The surface this nanobody covers is a patch of helices, a bit of strand and the adjoining loops on a reductase from Gammaproteobacteria. It offers a mix of charged side chains, hydrophobic spots and exposed backbone.

Target sequence: MLTLYGISNCDTVRKARKWLDAQNIAYQFHDFRKDGLSSEHIQRWIEQIGVDTLVNKRGTTWRQLPSDKRDAASPQDIEALLLESPTLIKRPLLEGHGICHVGFSETTYTELTNGVCDE

Starting nanobody: EVQLLESGGGEVQPGGSLRLSCAASGFLISLIAMSWYRQAPGKQREWVSVIYTDGRIKYAESVKGRFTISRDNAKNTLYLQMSSLRAEDTAVYYCAKGFPSPGGGGPGYWGQGTLVTVKP

The predicted pose of the binder on its target:
């Protein structure tokens, strides 16, 4: 089972959902705000793709953080930060069948989902 | 179509070395974690090693210091260098697309495997 994580009104999330639907690829959508976010989500995502890949440091949410929060270095510090401010997580995040990937493009999703359905 | 074609298995004496290769097609190994598993006769498949997309590497405790995972993204090929082989390393070795996470399921695709036999 594939799970697509994000925020339902985000344009890139909407594009990913439309693409998955058009390909008849089964997935579950998980909204960070409506469906919740746990330490277990954060820990496994950091393990799979690393902090630098997972965290959006280019947005206003990051720039508006207090400097002590921005200087967080440990995995536990990053975990706590992302639980407090889920908008810092790059989206969409696609997970399942060994996949853990942030962002959307048709080329990348084609590569990632090949072989997930028999066809 | 996705294919993972393992090779390099064979028979070896204890203390010997083998290099396994896994040629991937149908996807780019640079986009997903790649892993090795093995299954000894009569046992469940167990994880051996993983290389993540950012280059981080992990090993099962039983193989640390003896096995080295690597990849060549230009050749779309995953490798496992095995050294100081022991009888308990005898197994069919599988290349896998992806690496399992809690809630994320197992790898998306497995190869057919290559047999490694370490003589007693």
């Amino acid at each position: 089972m594939l799970t697509l994580y994000g925020i339902s009104n985000c344009d890139t999330v909407r594009k990913a959902r439309k693409w998955l639907d058009a390909q008849n690829i089964a997935y579950q959508f998980h909204d960070f705000r409506k469906d919740g976010l746990s330490s277990e989500h954060i820990q496994r995502w950091i393990e799979q793709i690393g902090v630098d890949t997972l965290v959006n440091k280019r947005g206003t949410t990051w720039r508006q953080l207090p400097s002590d929060k921005r200087d967080a270095a440990s995995p536990q510090d990053i975990e706590a930060l992302l639980l407090e401010s889920p908008t810092l997580i790059k989206r969409p995040l696609l997970e399942g069948h060994g996949i853990c990937h942030v962002g959307f493009s048709e080329t990348t999703y084609t590569e990632l989902t090949n072989g997930v359905c028999d066809e | 179509e996705v294919q993972l074609l393992e090779s390099g298995g064979g028979e070896v004496q204890p203390g010997g070395s083998l290099r396994l290769s896994c040629a991937a097609s149908g996807f780019l190994i640079s986009l997903i974690a790649m892993s090795w598993y093995r299954q000894a006769p009569g046992k469940q498949r167990e994880w051996v090693s993983v290389i993540y997309t950012d280059g981080r590497i992990k090993y099962a405790e039983s193989v640390k210091g003896r096995f080295t995972i690597s990849r060549d993204n230009a050749k779309n090929t995953l490798y496992l260098q095995m050294s100081s082989l022991r009888a308990e390393d005898t197994a069919v070795y599988y290349c896998a697309k992806g690496f399992p996470s809690p809630g994320g399921g197992g790898p998306g695709y497995w190869g057919q495997g290559t047999l490694v036999t370490v003589k007693p």

Numbering runs sequentially along each chain, with no antibody scheme. At the start, CDR1 lies against target I99, E111 and N114, and CDR2 meets target E47 and Q48. CDR3 reaches from the helix carrying target R44 across to the loop at target H97 and G98. All structures and binding effects here are computed rather than measured, so they could be mistaken.

Each candidate is built on the best design so far, which I call the baseline, and compared with it.

## Candidate 1: Y52K/G98N

Y52K/G98N, placed in the starting design, shifts predicted binding very unfavorably. In CDR2, Y52 rests against target E47 and Q48 and hydrogen-bonds to E47, while binder G98 in CDR3 just grazes the target's own G98. The mutant has no reliable modelled position on the target. Lysine beside a glutamate sounds attractive, but its effect cannot be separated from the asparagine's.

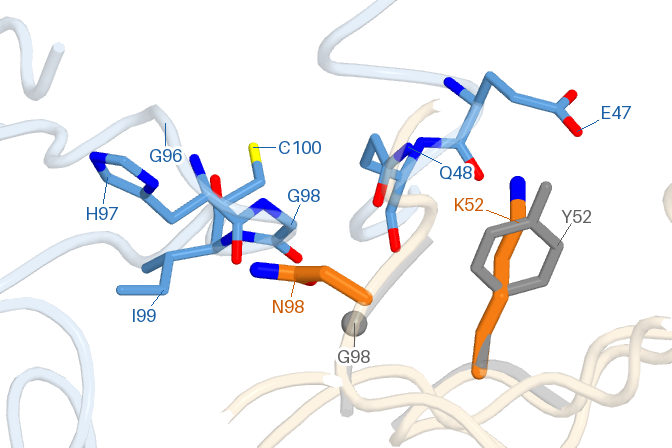
Y52K/G98N laid onto the baseline pose, with old side chains gray, new ones orange and target residues, including E47, Q48 and G98, blue. The close-ups each come from a single predicted structure, whose polar contacts are dashed; some don't hold up in repeat predictions, and the text doesn't count them.

## Candidate 2: F99L

F99L likely makes a poorer binder than the baseline. F99 in CDR3 hydrogen-bonds through its backbone to target Q48 and G98. Leucine has the same backbone groups, yet no dependable pose emerges, so perhaps the ring helps hold that stretch of loop in place.

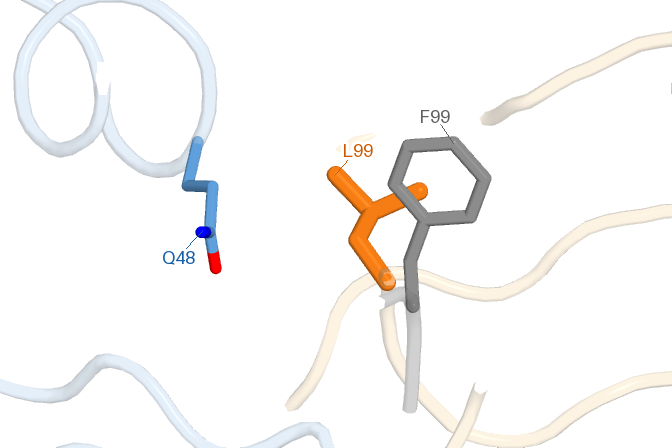
F99L beside target Q48.

## Candidate 3: G98R

Predicted binding after G98R is sharply reduced. Binder G98 sits close to the target loop, and with arginine there the docking becomes uncertain. Glycine fits gaps and backbone angles that other residues cannot, and either property could matter here.

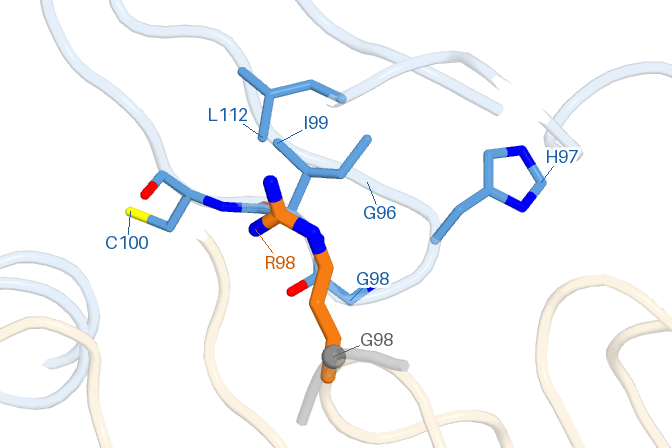
G98R laid onto the baseline pose, near target G96 to C100 and L112.

## Candidate 4: G108R

With G108R, the nanobody is expected to bind far less strongly. G108 in CDR3 makes a backbone-to-backbone hydrogen bond with target H97, whereas the mutant cannot be placed with confidence. A long side chain may prevent the two main chains from approaching so closely.

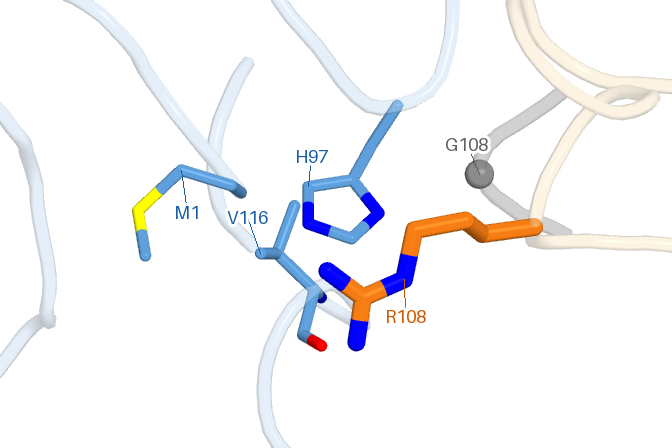
G108R laid onto the baseline pose, with target M1, H97 and V116.

## Candidate 5: K97I

Modelled binding with K97I worsens greatly. K97, at the base of CDR3, hydrogen-bonds to the backbone of target L112 and N114, around the end of a helix, where free carbonyls typically welcome a positive charge. The isoleucine side chain cannot donate such bonds, which may be why no convincing complex results.

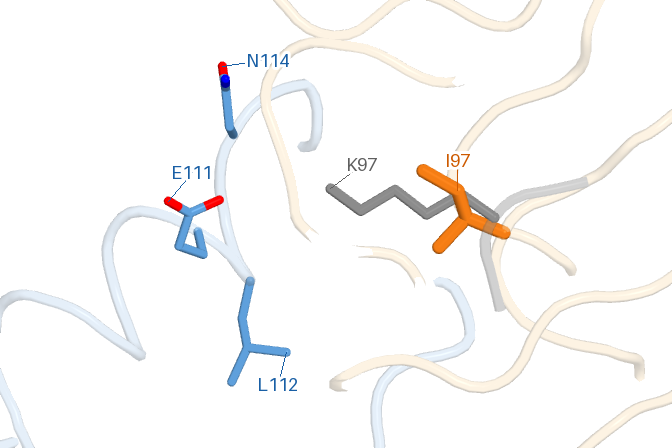
K97I laid onto the baseline pose, with target E111, L112 and N114.

## Candidate 6: F99D

Introducing F99D is predicted to lower binding severely. The pose is too uncertain to say whether the backbone bonds to target Q48 and G98 survive. Like leucine, aspartate removes the ring, but it also brings a negative charge toward target E47, a possible reason for the larger loss.

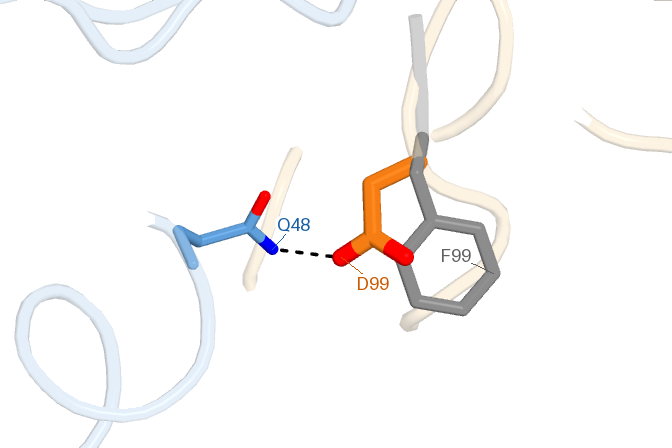
F99D beside target Q48.

## Candidate 7: G98Y

G98Y in the baseline moves computed binding a long way down. The glycine's light touch on target G98 again gives way to an unresolved pose. Arginine and tyrosine both fare badly alone, as does asparagine in a pair, which suggests a limit on space or backbone geometry whatever the side chain's chemistry.

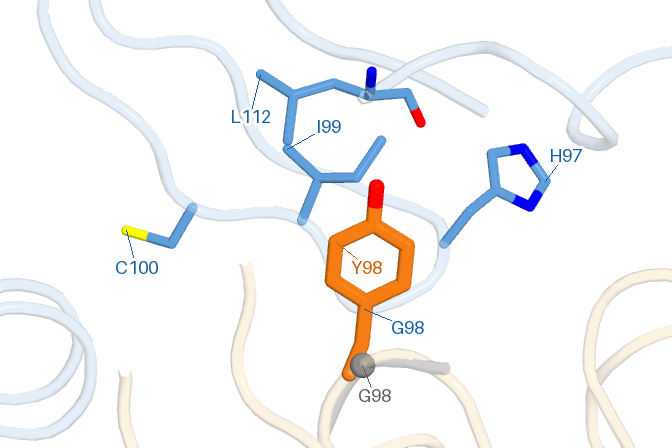
G98Y laid onto the baseline pose, near target H97 to C100 and L112.

## Candidate 8: Y52F

Y52F likely gives a better binder than the baseline, and it is carried forward. Phenylalanine keeps the ring against target E47 and Q48 while giving up the hydrogen bond to E47. Elsewhere, binder I32 loses contact with target I99.

Lost contacts do not explain a gain. One possibility is that the hydroxyl costs more to strip of water than its bond repays, while the ring alone suits the methylene groups of glutamate and glutamine.

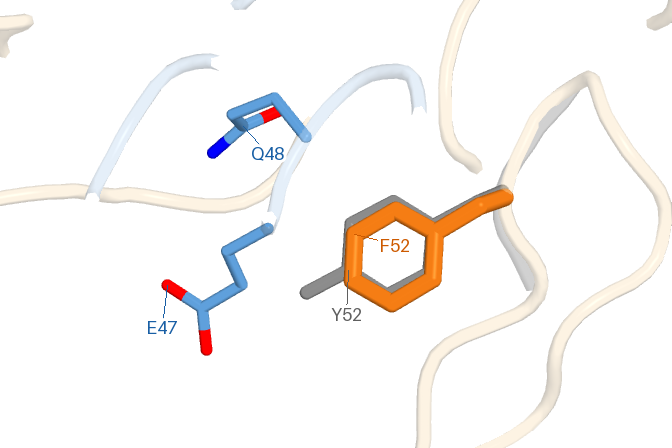
Y52F with target E47 and Q48.

## Candidate 9: G103Y/P107V

Predicted binding after G103Y/P107V is improved, and both CDR3 mutations join Y52F in the baseline. Where G103 only brushes target R44, Y103 lies against target Q43 and R44 and hydrogen-bonds to R44 through its backbone. P107 is in marginal contact with target G98, and V107 has no consistent partner. Binder I32 regains target I99, while binder S101 stops leaning on target R44.

A flat ring suits the long side chains of this helix, so tyrosine is the tempting explanation. Neither mutation is tested alone, though, and valine could act through loop shape.

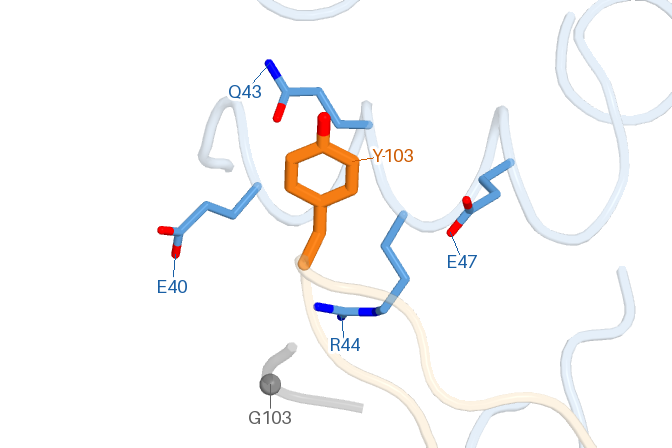
G103Y, with the old binder laid onto the new pose, near target E40, Q43, R44 and E47.

## Candidate 10: L28T

With L28T, the nanobody is expected to bind about as strongly, and the baseline keeps leucine. L28 in CDR1 packs against target E111, which the shorter threonine hardly reaches, while binder Y103 picks up contact with target E40. Either these changes offset each other or the leucine contact is worth little.

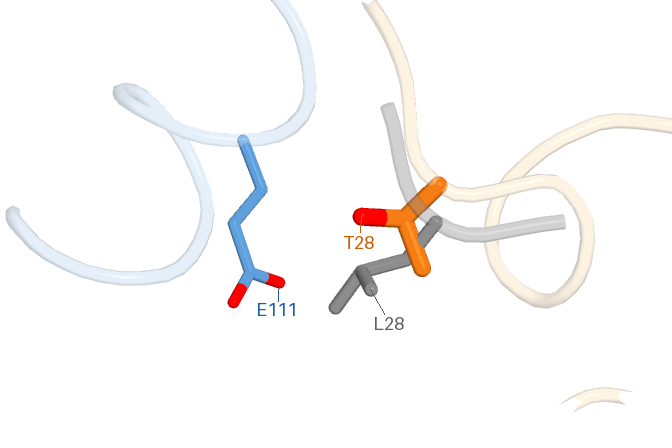
L28T beside target E111.

## Candidate 11: I32Y/S101N

Computed binding with I32Y/S101N worsens drastically. In the baseline, I32 of CDR1 sits on target I99, and S101 of CDR3 hydrogen-bonds to target E47. The mutant yields no trustworthy pose. Both replacements are bulkier and might crowd their sites, but this pair cannot tell us which matters.

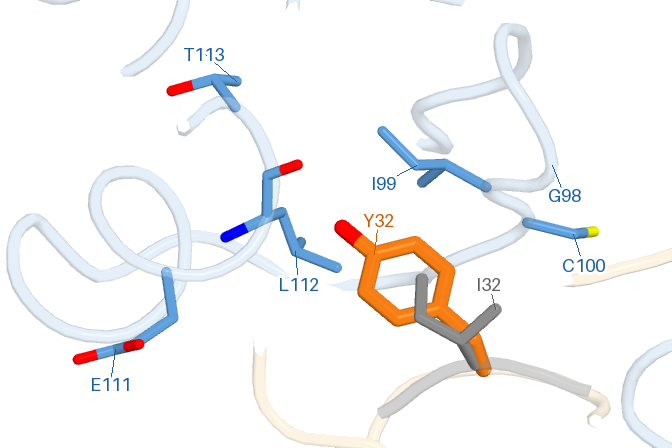
I32Y laid onto the baseline pose, with target residues including G98, I99 and L112.

## Candidate 12: G104R

Introducing G104R is predicted to lower binding substantially. G104 in CDR3 only skims target R44, whereas arginine packs against it and forms a salt bridge with target E47. Meanwhile, neighboring Y103 loses its packing on target Q43 and R44. The new salt bridge apparently comes at the price of a better loop arrangement.

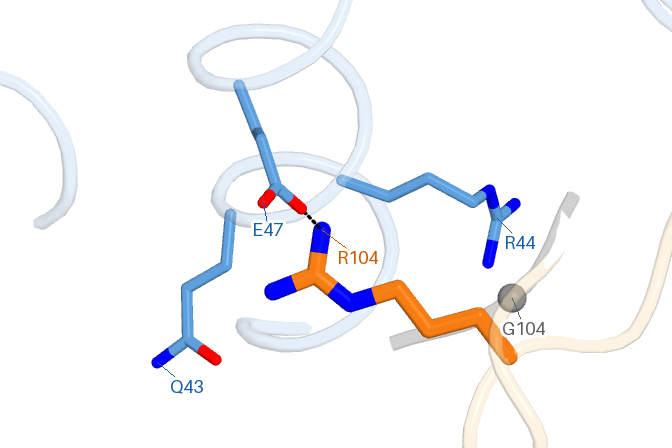
G104R with target Q43, R44 and E47.

## Candidate 13: G106Q

G106Q, placed in the baseline, shifts predicted binding favorably and is kept. By this stage G106 in CDR3 makes only glancing contact with target G98, and glutamine does no more. The gains appear elsewhere: binder R56 adds a hydrogen bond to the backbone of target Q48, and binder Y103 reaches target E40. The effect looks indirect, perhaps because glutamine narrows the range of shapes this glycine-rich loop can take.

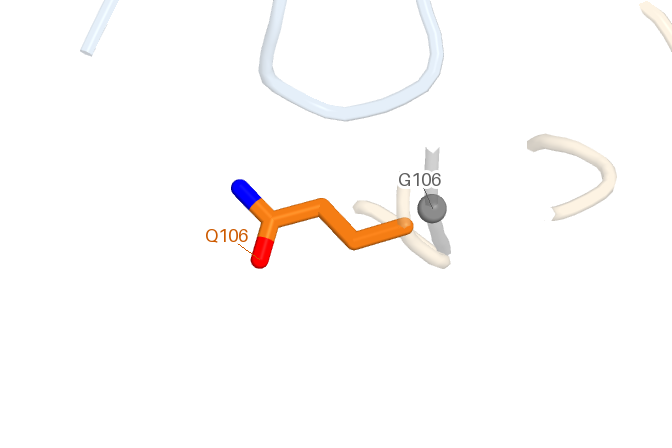
G106Q, with no target residue near enough to be drawn.

## Candidate 14: I32Y

I32Y on its own likely makes a much poorer binder than the baseline. Isoleucine contacts target I99, while tyrosine spreads over target G98, I99 and L112 and hydrogen-bonds to the L112 backbone. Binder Q106 also gains a bond to the backbone of target H97.

However, binder R56 loses its bond to target Q48, and binder Y103 leaves target E40. The larger ring may be levering the nanobody away from that helix. This mutation could be enough to account for candidate 11, leaving the effect of S101N unknown.

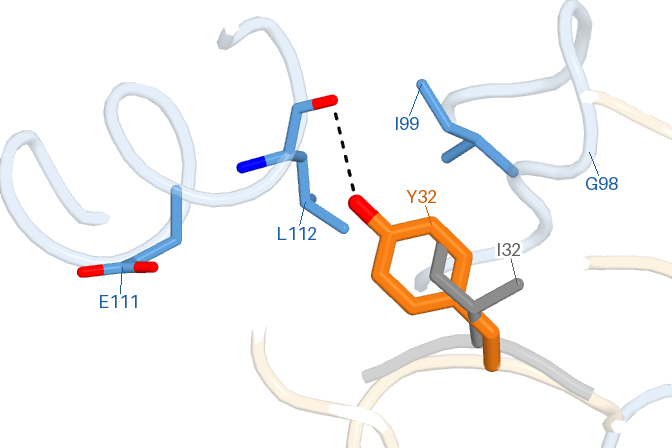
I32Y with target G98, I99, E111 and L112.

## Candidate 15: G104N

Modelled binding after G104N is greatly reduced. Asparagine makes fuller contact with target R44 than glycine does, but binder S101 loses its hydrogen bond to target E47. Two quite different side chains here each gain contact while disturbing a nearby residue, suggesting that the loop needs glycine's small size or flexibility.

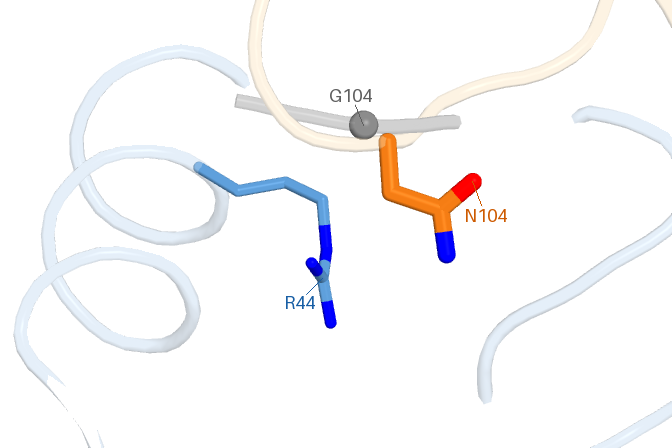
G104N beside target R44.

## Candidate 16: P102Q

With P102Q, the nanobody is expected to bind much less strongly. P102 in CDR3 scarcely meets target E47, and glutamine finds no lasting contact, yet the surroundings change considerably. Binder F99 gains packing on target Q48, G98 and C100 but loses its backbone bond to Q48. Binder F52 and S101 both lose their hold on target E47. Proline's rigid ring probably helps organize the loop around them.

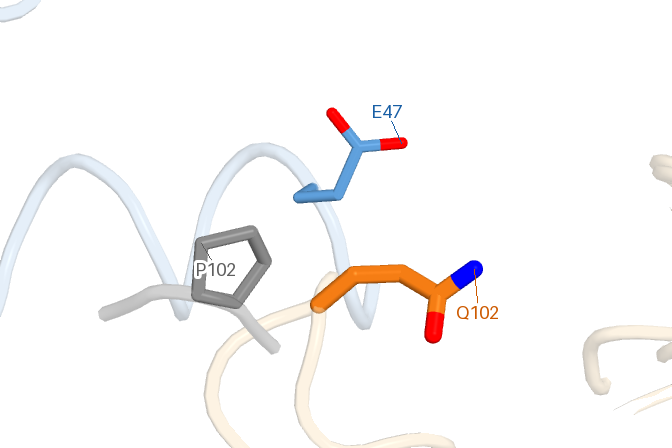
P102Q beside target E47.

## Candidate 17: G105D/Q106G

Predicted binding with G105D/Q106G worsens steeply. G105 in CDR3 lightly touches target R44, and aspartate forms no stable contact despite the complementary charge. The restored G106 makes a backbone-to-backbone bond with target G98, but binder R56 loses its bond to target Q48 and binder Y103 its packing on target R44. The pair undoes an earlier gain, so the drop cannot be assigned to aspartate alone.

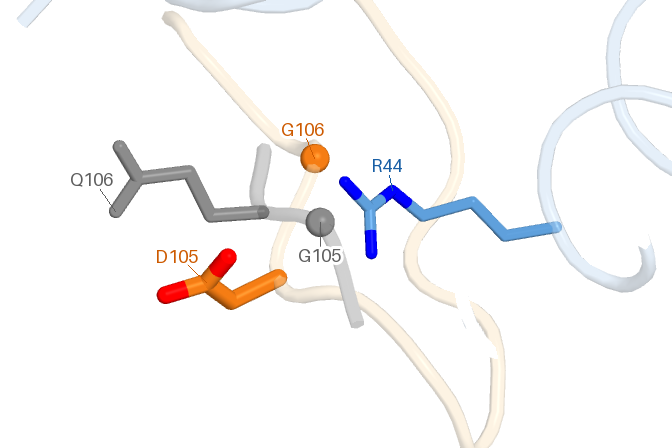
G105D/Q106G with target R44.

## Candidate 18: G105Y

Introducing G105Y is expected to lower binding by a wide margin. In place of glycine's faint contact with target R44, tyrosine packs against target Q48, E95, G98 and I99 and hydrogen-bonds to the backbone of target G98, I99 and C100. Binder S101 loses its bond to target E47. The contacts alone do not explain so large a drop, though the loop may be strained in fitting the ring.

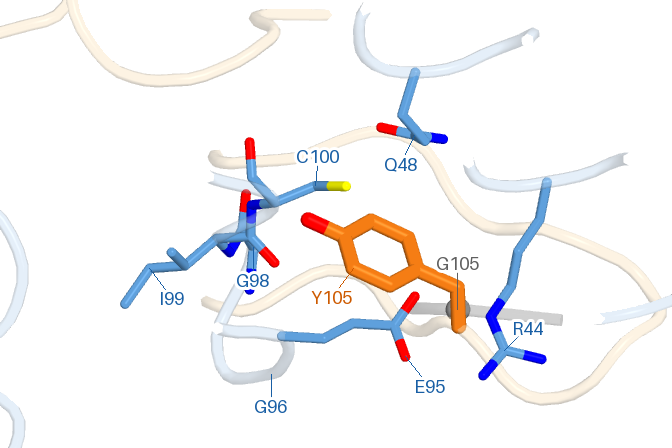
G105Y with target residues including R44, Q48, E95 and G98 to C100.

## The resulting design and what this surface favors

The best design overall is candidate 13, which carries Y52F/G103Y/G106Q/P107V. It is predicted to bind far better than the start, with moderate confidence in the modelled interface.

Final nanobody: EVQLLESGGGEVQPGGSLRLSCAASGFLISLIAMSWYRQAPGKQREWVSVIFTDGRIKYAESVKGRFTISRDNAKNTLYLQMSSLRAEDTAVYYCAKGFPSPYGGQVGYWGQGTLVTVKP

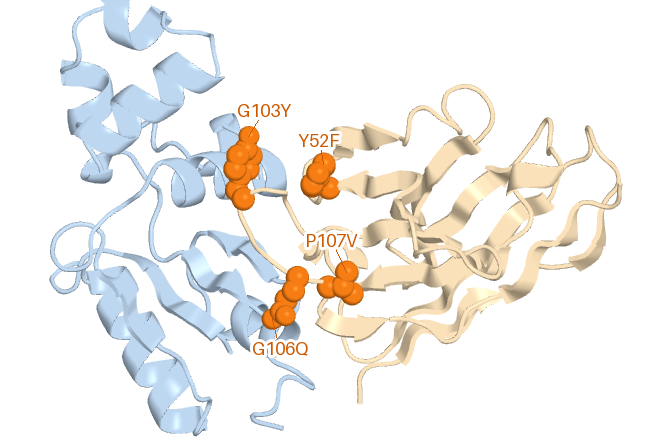
The whole final complex, with the target pale blue, the binder pale orange and side chains that differ from the start as orange spheres.

The predictions favor a binder that holds the target helix from E40 to Q48 with aromatic rings backed by polar contacts. Binder F52 and F99 lie against target E47, while binder Y103 covers target E40, Q43 and R44. Around them, binder K58 supplies a salt bridge to target E47, binder S101 a hydrogen bond to the same residue, and binder R56 bonds to the helix backbone. Phenylalanine is preferred to tyrosine at binder position 52, and to leucine or aspartate at 99.

Across the patch, the models favor a compact hydrophobic residue at binder position 32 against target I99, with binder L31 resting on target T108 and L112. Binder position 28 accepts leucine or threonine. In CDR3, they favor keeping K97, P102 and the glycines at 98, 104, 105 and 108, with glutamine at 106. V107 is supported only in combination with Y103.

The changes to avoid, on these predictions, are tyrosine at binder position 32 and side chains on those retained glycines. Be especially wary of a mutation that gains contacts of its own while other binder residues lose theirs on the target's E40 to Q48 helix.